The target is a bacterial ATPase, possibly a single domain of it.

Target sequence: MATTSDTSVRREVVVNAPVERAFAVFTERFDTWWPRDFQIAERPAQVFVMEPRAGGRWYERAADGTECEWGEVLAWEPPSRLLLAWRISASWQYDPGLLTEVDVRFTDAGDGRTRVVLEHRGLEQYGAEAGRMTGTFGSDGGWSRVLAGYAAVVSR

Starting nanobody binder, numbered sequentially along the chain: EVQLVESGGGLVQAGGSLRLSCAASGSISYSAKMRWYRQAPGKQRELVASINSAGTTYYVDSVKGRFTISRDNAENTLYLQMNSLKPEDTAVYYCWDLYEGNNIGAYWGQGTQVTVSS

Backbone model:
């Protein structure tokens, strides 16, 4: 099945690490590779956090303790799958009523490598803004840039 | 693809003023957010100010009351008016644009040097 929908973005990278390490760096070392300019709030983020469990939070925290929610962990299936709720509106603010999903899968690619596939889906939830948001996440500066930063960290 | 070009930097004495400009190649009416960052030697790049498409602004505490961010959609230009400059403001200043028109993405300018002498 070809990519058929302007309501999802799918990107992949192959990293030089076994599946367990690829998953651990993606999750446990989230703060080391997420681009700093991709903070959601205007107040500078000190740390980006992904809590390591289903029902865990996915958020940023400023030096003064102020937090900006991004969403939550919907599925935590180490080392092969992470499913995240991304609840950031088209105006780049947290919206607890918005649900889009970032599904990340880790599979053995041979020779000590892992294929990491990220699919951001449910983008029709943006309504009239779905095309614009799909374009933003699917641009070279969107998930592709995020995964390139991840791949650089994990392969070291 | 979207180019951002900063200008207006230079050498100024403490207490002086400078106005930085960031000329964008695309129509900034499609910019969801625009920001000024700065980077002093040996330090990490830090946010200075931001403005969104609704005109809502944010300033970090160290510049609040002294710096003003603004945008002129007709001139496709972002500005940073810097008053009451201090030696601590010495840095390369960078423009940043979350552009949601053609060639969607987050873009950085090349930077302009600001040097504040005591």
């Amino acid at each position: 099945m070809a990519t058929t929908s302007d309501t999802s973005v799918r990107r992949e990278v192959v990293v030089n690490a076994p599946v367990e390490r690829a998953f651990a760096v993606f999750t446990e070392r989230f703060d080391t590779w997420w681009p700093r300019d991709f903070q959601i709030a205007e107040r500078p983020a000190q740390v980006f956090v992904m809590e390591p469990r289903a029902g865990g939070r996915w958020y940023e925290r400023a030096a003064d303790g102020t937090e900006c929610e991004w969403g939550e962990v919907l599925a935590w299936e180490p080392p092969s799958r992470l499913l995240l709720a991304w609840r950031i509106s088209a105006s780049w603010q947290y919206d607890p009523g918005l649900l889009t999903e970032v599904d990340v899968r880790f599979t053995d690619a041979g020779d000590g490598r892992t294929r990491v596939v990220l699919e951001h889906r449910g983008l029709e939830q943006y309504g009239a803004e779905a095309g614009r948001m799909t374009g933003t996440f699917g641009s070279d500066g969107g998930w592709s840039r995020v995964l390139a930063g991840y791949a650089a960290v994990v392969s070291r | 693809e979207v180019q951002l070009v900063e200008s207006g930097g230079g050498l100024v004495q403490a207490g002086g003023s400078l106005r930085l400009s960031c000329a964008a190649s695309g129509s900034i009416s499609y910019s969801a957010k625009m920001r000024w960052y700065r980077q002093a030697p040996g330090k990490q790049r830090e946010l200075v100010a931001s403005i969104n498409s609704a005109g809502t602004t944010y300033y970090v505490d160290s510049v609040k009351g002294r710096f003003t961010i603004s945008r002129d959609n007709a001139e496709n230009t972002l500005y940073l008016q810097m008053n009451s400059l201090k030696p601590e403001d010495t840095a390369v200043y960078y423009c940043w644009d979350l552009y949601e028109g053609n060639n969607i993405g987050a873009y950085w300018g090349q930077g302009t040097q600001v040097t504040v002498s005591s």

All structures and outcomes here come from computed predictions, not from measurements of binding.

How does Y58Q+W96H+I104Y affect the starting binder, our baseline? Its Tyr58 (CDR2) lies against the target's Glu42, Arg43 and Pro44. In CDR3, Trp96 hydrogen-bonds to target Asp37, while Ile104 covers target Gly135, Thr136 and Ser139.

Result: It probably underperforms the baseline by far. No reliable binding geometry emerges, perhaps because three separate contact patches change at once.

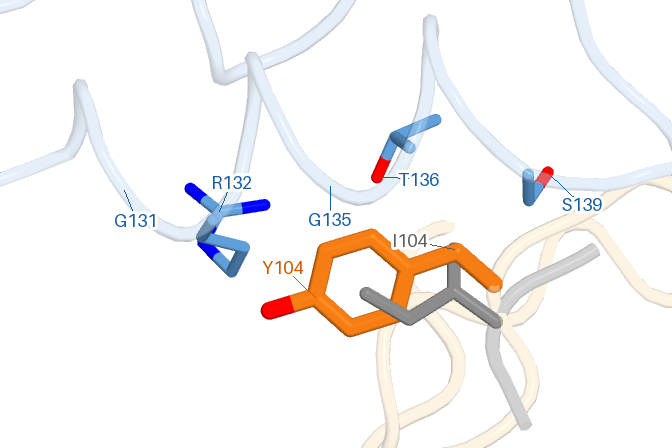
I104Y near target Gly135, Thr136 and Ser139, with the old side chain gray, the new one orange and target residues blue. Only one of the repeated predictions is pictured each time, with dashes for its possible hydrogen bonds; some don't hold up in repeat predictions, and the text doesn't count them.

Were the binder to carry R35Q+Y58Q+I104W, how would it fare? Besides Tyr58 and Ile104, this replaces its Arg35 (CDR1), which hydrogen-bonds to the backbone of target Asp37.

Result: Likely far worse, and the model cannot place it with confidence. Glutamine may lack both arginine's reach and tyrosine's flat packing face.

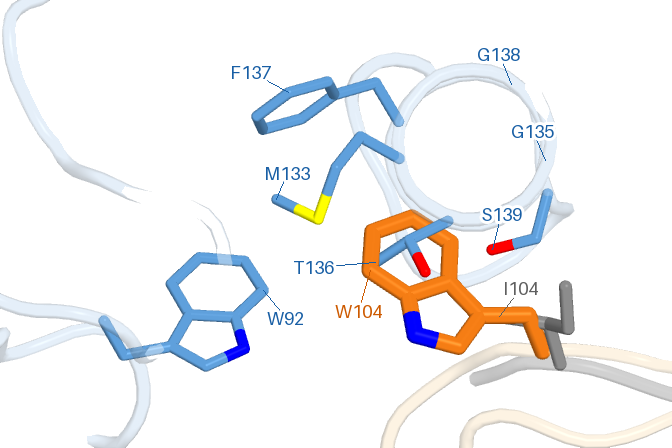
I104W overlaid on the baseline's pose, near target Gly135, Thr136 and Ser139.

Would swapping the baseline for A32V+I104P improve binding? The binder's Ala32 (CDR1) only grazes target Trp92. Its Ile104 meets the target helix at Gly135 and Thr136 and makes a backbone hydrogen bond to Ser139.

Result: Yes, a predicted improvement, and this design becomes the baseline. Val32 now nestles against target Trp92, though the binder's Lys33 loses that contact. Pro104 keeps the helix contacts and the hydrogen bond. Valine plausibly adds hydrophobic burial and proline may stiffen CDR3, but their contributions cannot be separated.

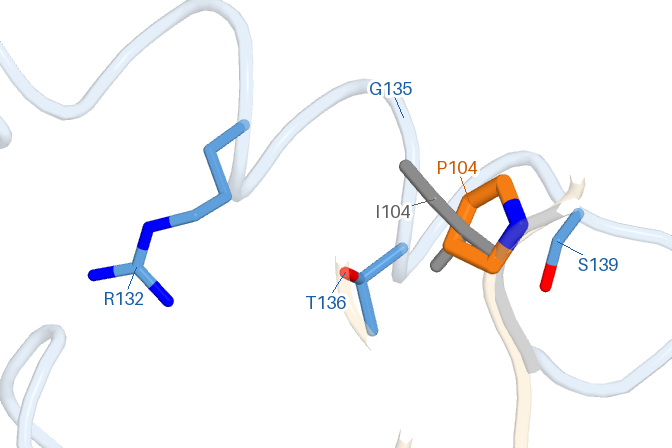
I104P beside target Arg132, Gly135, Thr136 and Ser139.

Does V32L+L98R+P104R gain or lose affinity? The binder's Val32 and Leu98 (CDR3) both touch target Trp92, and its Pro104 sits against the helix.

Result: It is predicted to lose a great deal, with no dependable pose. The arginines put charge into nonpolar contacts and may be repelled by target Arg132.

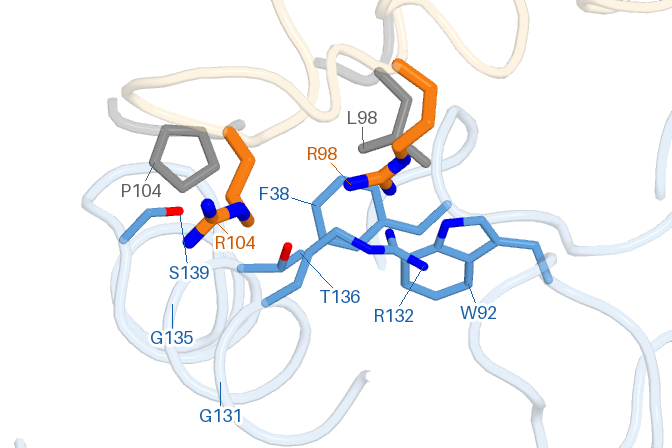
P104R and L98R near target Trp92, Arg132 and Thr136.

Does V32Y+L98F+P104M bring about stronger binding? It enlarges the same binder residues, two facing target Trp92 and one facing the helix.

Result: No, predicted binding weakens sharply. Tyr32 hydrogen-bonds to the backbone of target Ser91, Phe98 reaches target Thr136, and Met104 reaches target Arg132. However, the binder's Lys33, Arg35 and Glu100 lose hydrogen bonds to target Ile40, Gln39 and Thr136, respectively. The added bulk may nudge the binder out of register.

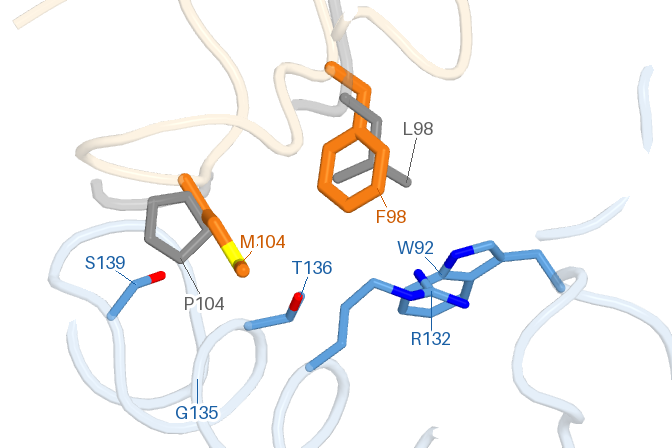
P104M and L98F near target Trp92, Arg132 and Thr136.

Should K33G+L98P be avoided? The binder's Lys33 (CDR1) forms a salt bridge with target Glu42 and hydrogen-bonds to the backbone of target Ile40. Its Leu98 leans on target Trp92.

Result: Yes, computed binding drops steeply, and placement becomes uncertain. Glycine can make neither of lysine's bonds, and proline may distort CDR3.

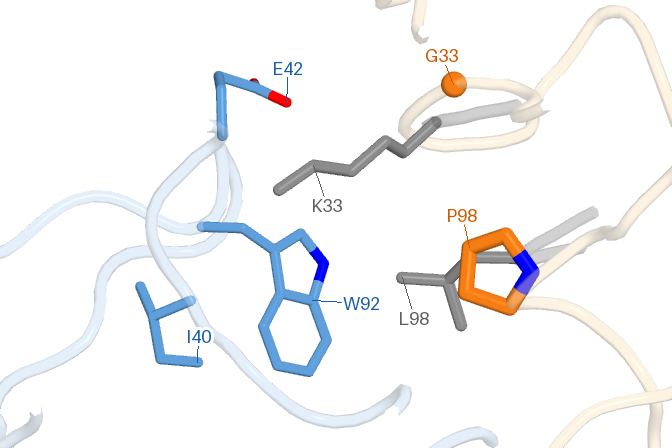
K33G and L98P overlaid on the baseline's pose, near target Ile40, Glu42 and Trp92.

What does S50K+Y58R+E100R do to the binder? Its Ser50 (CDR2) hydrogen-bonds to target Glu42, which Tyr58 also touches. Its Glu100 (CDR3) pairs with target Arg132 and hydrogen-bonds to target Trp92 and Thr136.

Result: It probably falls far short of the baseline, and no convincing complex forms. Charge reversal at position 100 likely turns attraction into repulsion, while Arg58 could repel target Arg43.

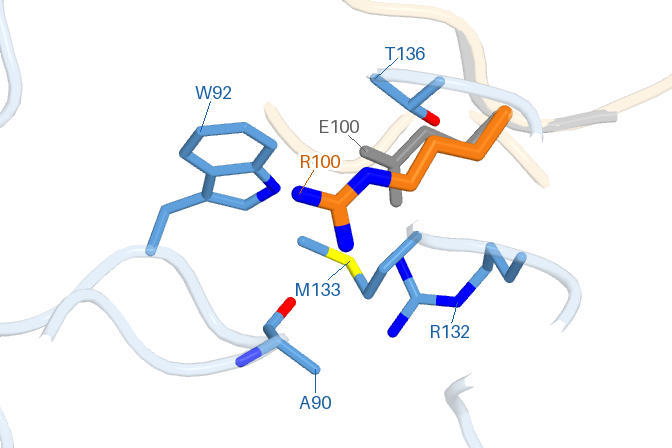
E100R overlaid on the baseline's pose, near target Trp92, Arg132 and Thr136.

How would the binder fare with Y58V+W96R+P104A? Its Tyr58 covers the target's Glu42 to Pro44, Trp96 holds target Asp37, and Pro104 meets the helix.

Result: Likely much worse, with its position unresolved. Arginine might seem a natural partner for aspartate, but any such attraction apparently cannot offset losing two aromatic rings and the proline.

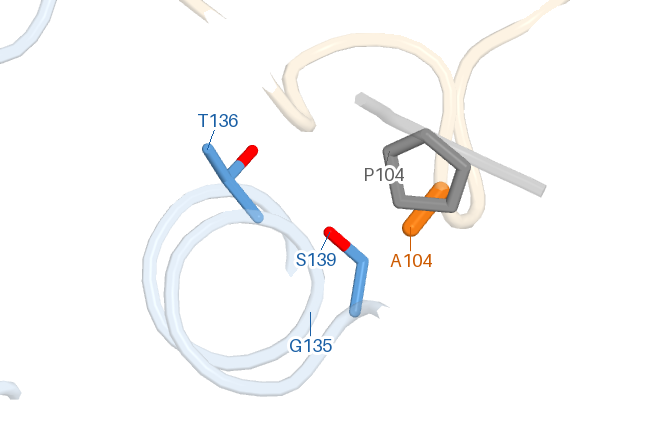
P104A beside target Gly135, Thr136 and Ser139.

Would switching to Y58K+E100Q+P104V be an improvement? It replaces the binder's ring over target Pro44, its partner for target Arg132, and its proline against the helix.

Result: No, a large predicted setback, without a trustworthy pose. Glutamine resembles glutamate in shape but cannot form the salt bridge, which may account for part of the loss.

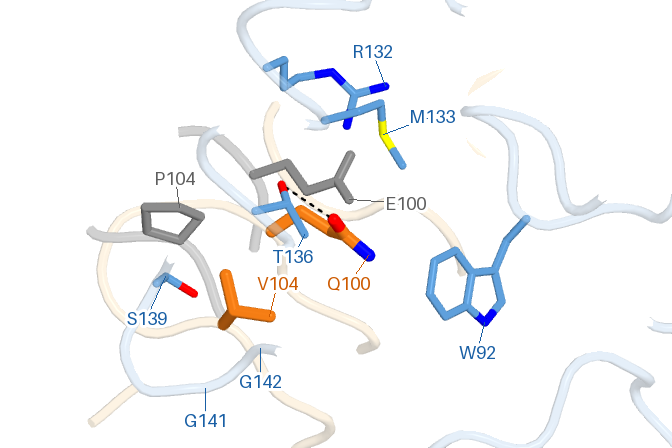
E100Q and P104V near target Trp92, Arg132, Thr136 and Ser139.

Is affinity gained or lost with I51R+T57I+Y99I? The binder's Ile51 and Thr57 (CDR2) and Tyr99 (CDR3) make no consistent contact with the target.

Result: It gains predicted affinity and becomes the baseline. Arg51 hydrogen-bonds through its backbone to target Glu42, while Ile57 and Ile99 still make no lasting contact. The binder's Tyr30, Lys33 and Arg35 gain packing against target Arg132, Trp92 and Gln39, respectively, and its Val60 leaves target Pro44. The loops may settle differently, but the contacts do not reveal which mutation is responsible.

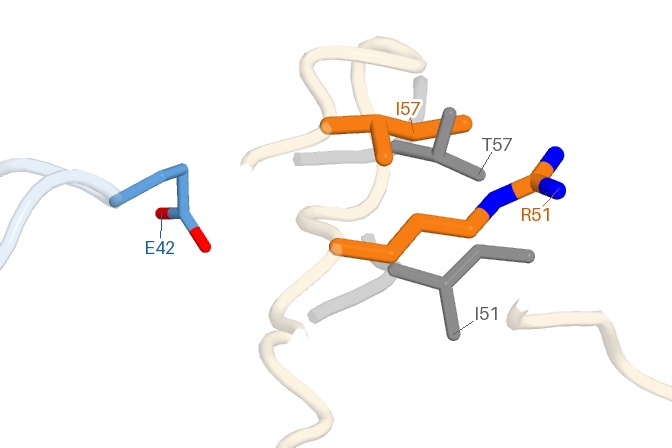
I51R and T57I shown with target Glu42.

Does A54N+W96R strengthen binding? The binder's Ala54 (CDR2) just brushes target Gln93, and its Trp96 both touches and hydrogen-bonds to target Asp37.

Result: No, modelled binding is far weaker, with no settled orientation. Since Ala54 contributes little contact, losing tryptophan's rigid ring is the likelier cause, though it is not tested alone.

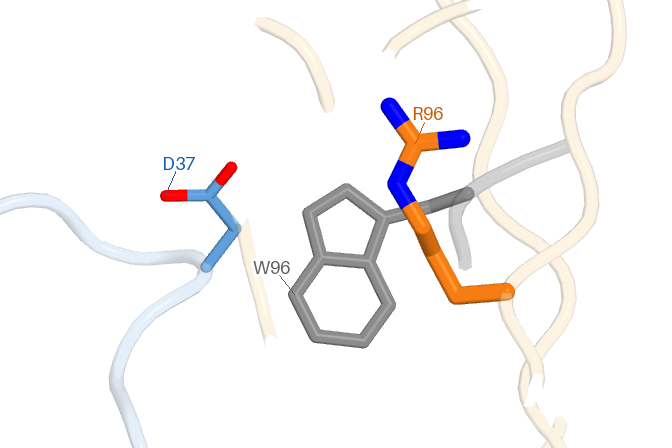
W96R beside target Asp37.

Is K33Y+R35H+E100N one to avoid? The binder's Lys33 and Glu100 form salt bridges with target Glu42 and Arg132, respectively. Its Arg35 bonds to the backbone of target Asp37 and Gln39.

Result: Yes, expected binding falls greatly, and no clear pose is found. Both salt bridges become impossible, and histidine is probably too short to stand in for arginine.

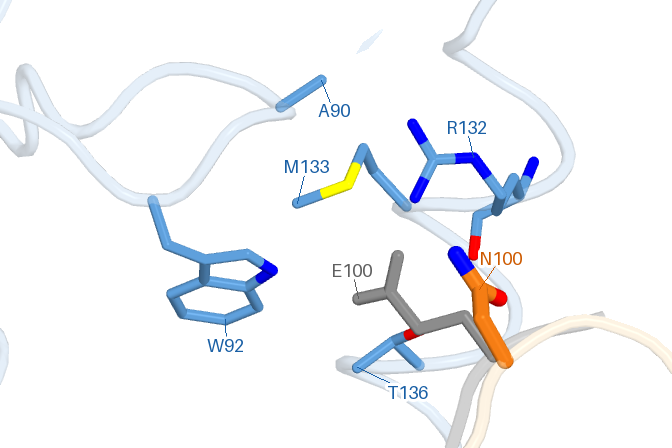
E100N overlaid on the baseline's pose, near target Trp92, Arg132 and Thr136.

How does Y30L+S50L compare with the baseline? The binder's Tyr30 (CDR1) rests against target Arg132 and hydrogen-bonds to it. Its Ser50 bonds to both the backbone and side chain of target Glu42.

Result: It probably does far worse, and the model finds no secure fit. Leucine lacks the hydroxyl of either residue and may crowd target Glu42.

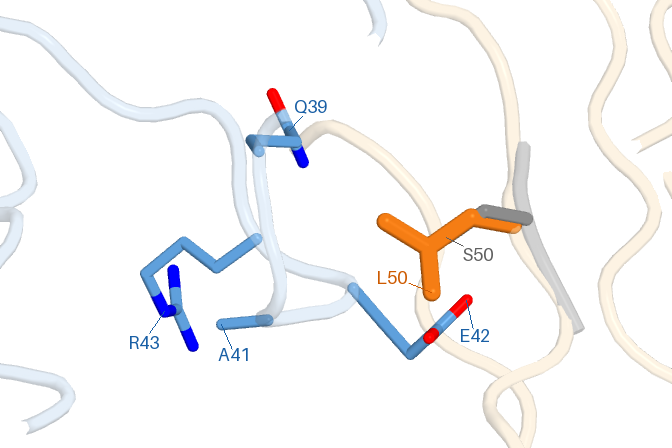
S50L overlaid on the baseline's pose, near target Gln39, Glu42 and Arg43.

Were the binder given Y30S+E100F+P104Y, how would it do? Its Tyr30 and Glu100 both hold target Arg132, and its Pro104 lies along target Gly135, Thr136 and Ser139.

Result: Likely far worse. Ser30 scarcely reaches target Arg132. Phe100 contacts target Trp92, Arg132, Met133 and Thr136 without polar bonds, and Tyr104 extends to target Phe38 and Gly141. The binder's Lys33 gains bonds to the target backbone, but its Arg35 loses them. Hydrophobic contact seems a poor trade for the polar network.

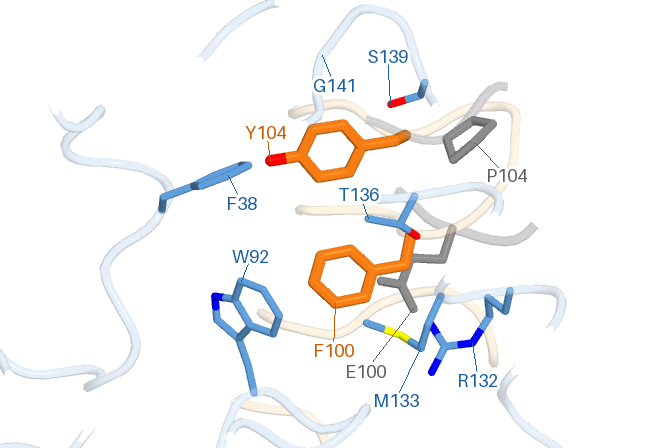
E100F and P104Y near target Phe38, Trp92, Arg132 and Thr136.

Would V32Y+N52E+P104I improve on the baseline? The binder's Val32 touches target Trp92, Asn52 (CDR2) adjoins target Glu42, and Pro104 faces the helix.

Result: No, a major predicted setback. Glu52 bonds to target Gln93 but sits near target Glu42, which probably repels it. Tyr32 and the restored Ile104 both reach target Arg132, while the binder's Glu100 loses its hydrogen bonds to target Trp92 and Thr136. Both designs with Tyr32 disturb Glu100, hinting at crowding.

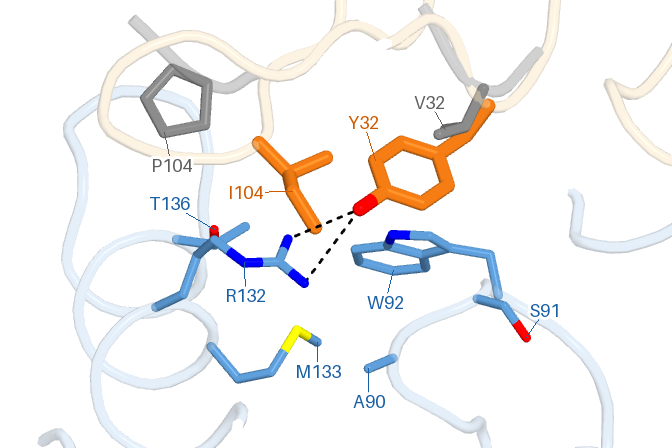
P104I and V32Y near target Trp92, Arg132 and Thr136, with the old binder overlaid on the new pose.

The best design overall carries A32V+I51R+T57I+Y99I+I104P. It is predicted to bind far better than the start, with a confidently modelled interface.

Final sequence: EVQLVESGGGLVQAGGSLRLSCAASGSISYSVKMRWYRQAPGKQRELVASRNSAGTIYYVDSVKGRFTISRDNAENTLYLQMNSLKPEDTAVYYCWDLIEGNNPGAYWGQGTQVTVSS

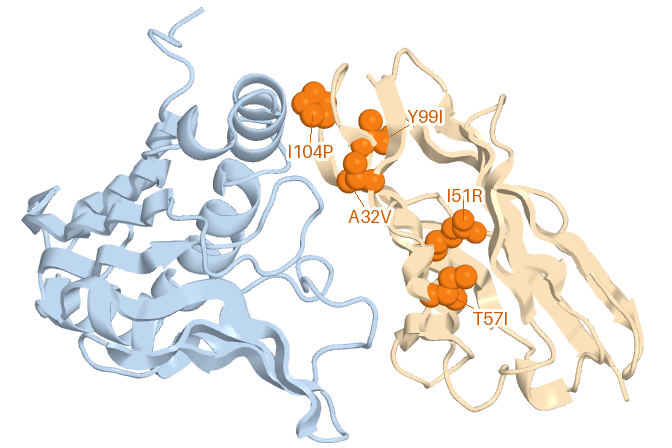
The whole final complex, with the target pale blue, the binder pale orange and side chains that differ from the start as orange spheres.

Because the mutations come in groups, preferences at single positions remain inferences. Along the target loop from Asp37 to Pro44, the predictions favor long, positive binder side chains at Lys33 and Arg35, a small hydroxyl at Ser50, and aromatic rings at Tyr58 and Trp96. The framework's Leu47 and Trp108 add support at target Pro44 and Asp37.

Against target Trp92, they favor modest hydrophobic residues, the binder's Val32 and Leu98. At the target helix, they favor the binder's negative Glu100 and aromatic Tyr30 for Arg132, with a compact Pro104 over Gly135 and Thr136. Binder positions 51, 57 and 99, at or outside the interface's edge, have room for change.

The predictions argue against breaking either salt bridge, removing the aromatic contacts, adding bulk around target Trp92 and the helix, or placing like charges beside target Glu42 or Arg132.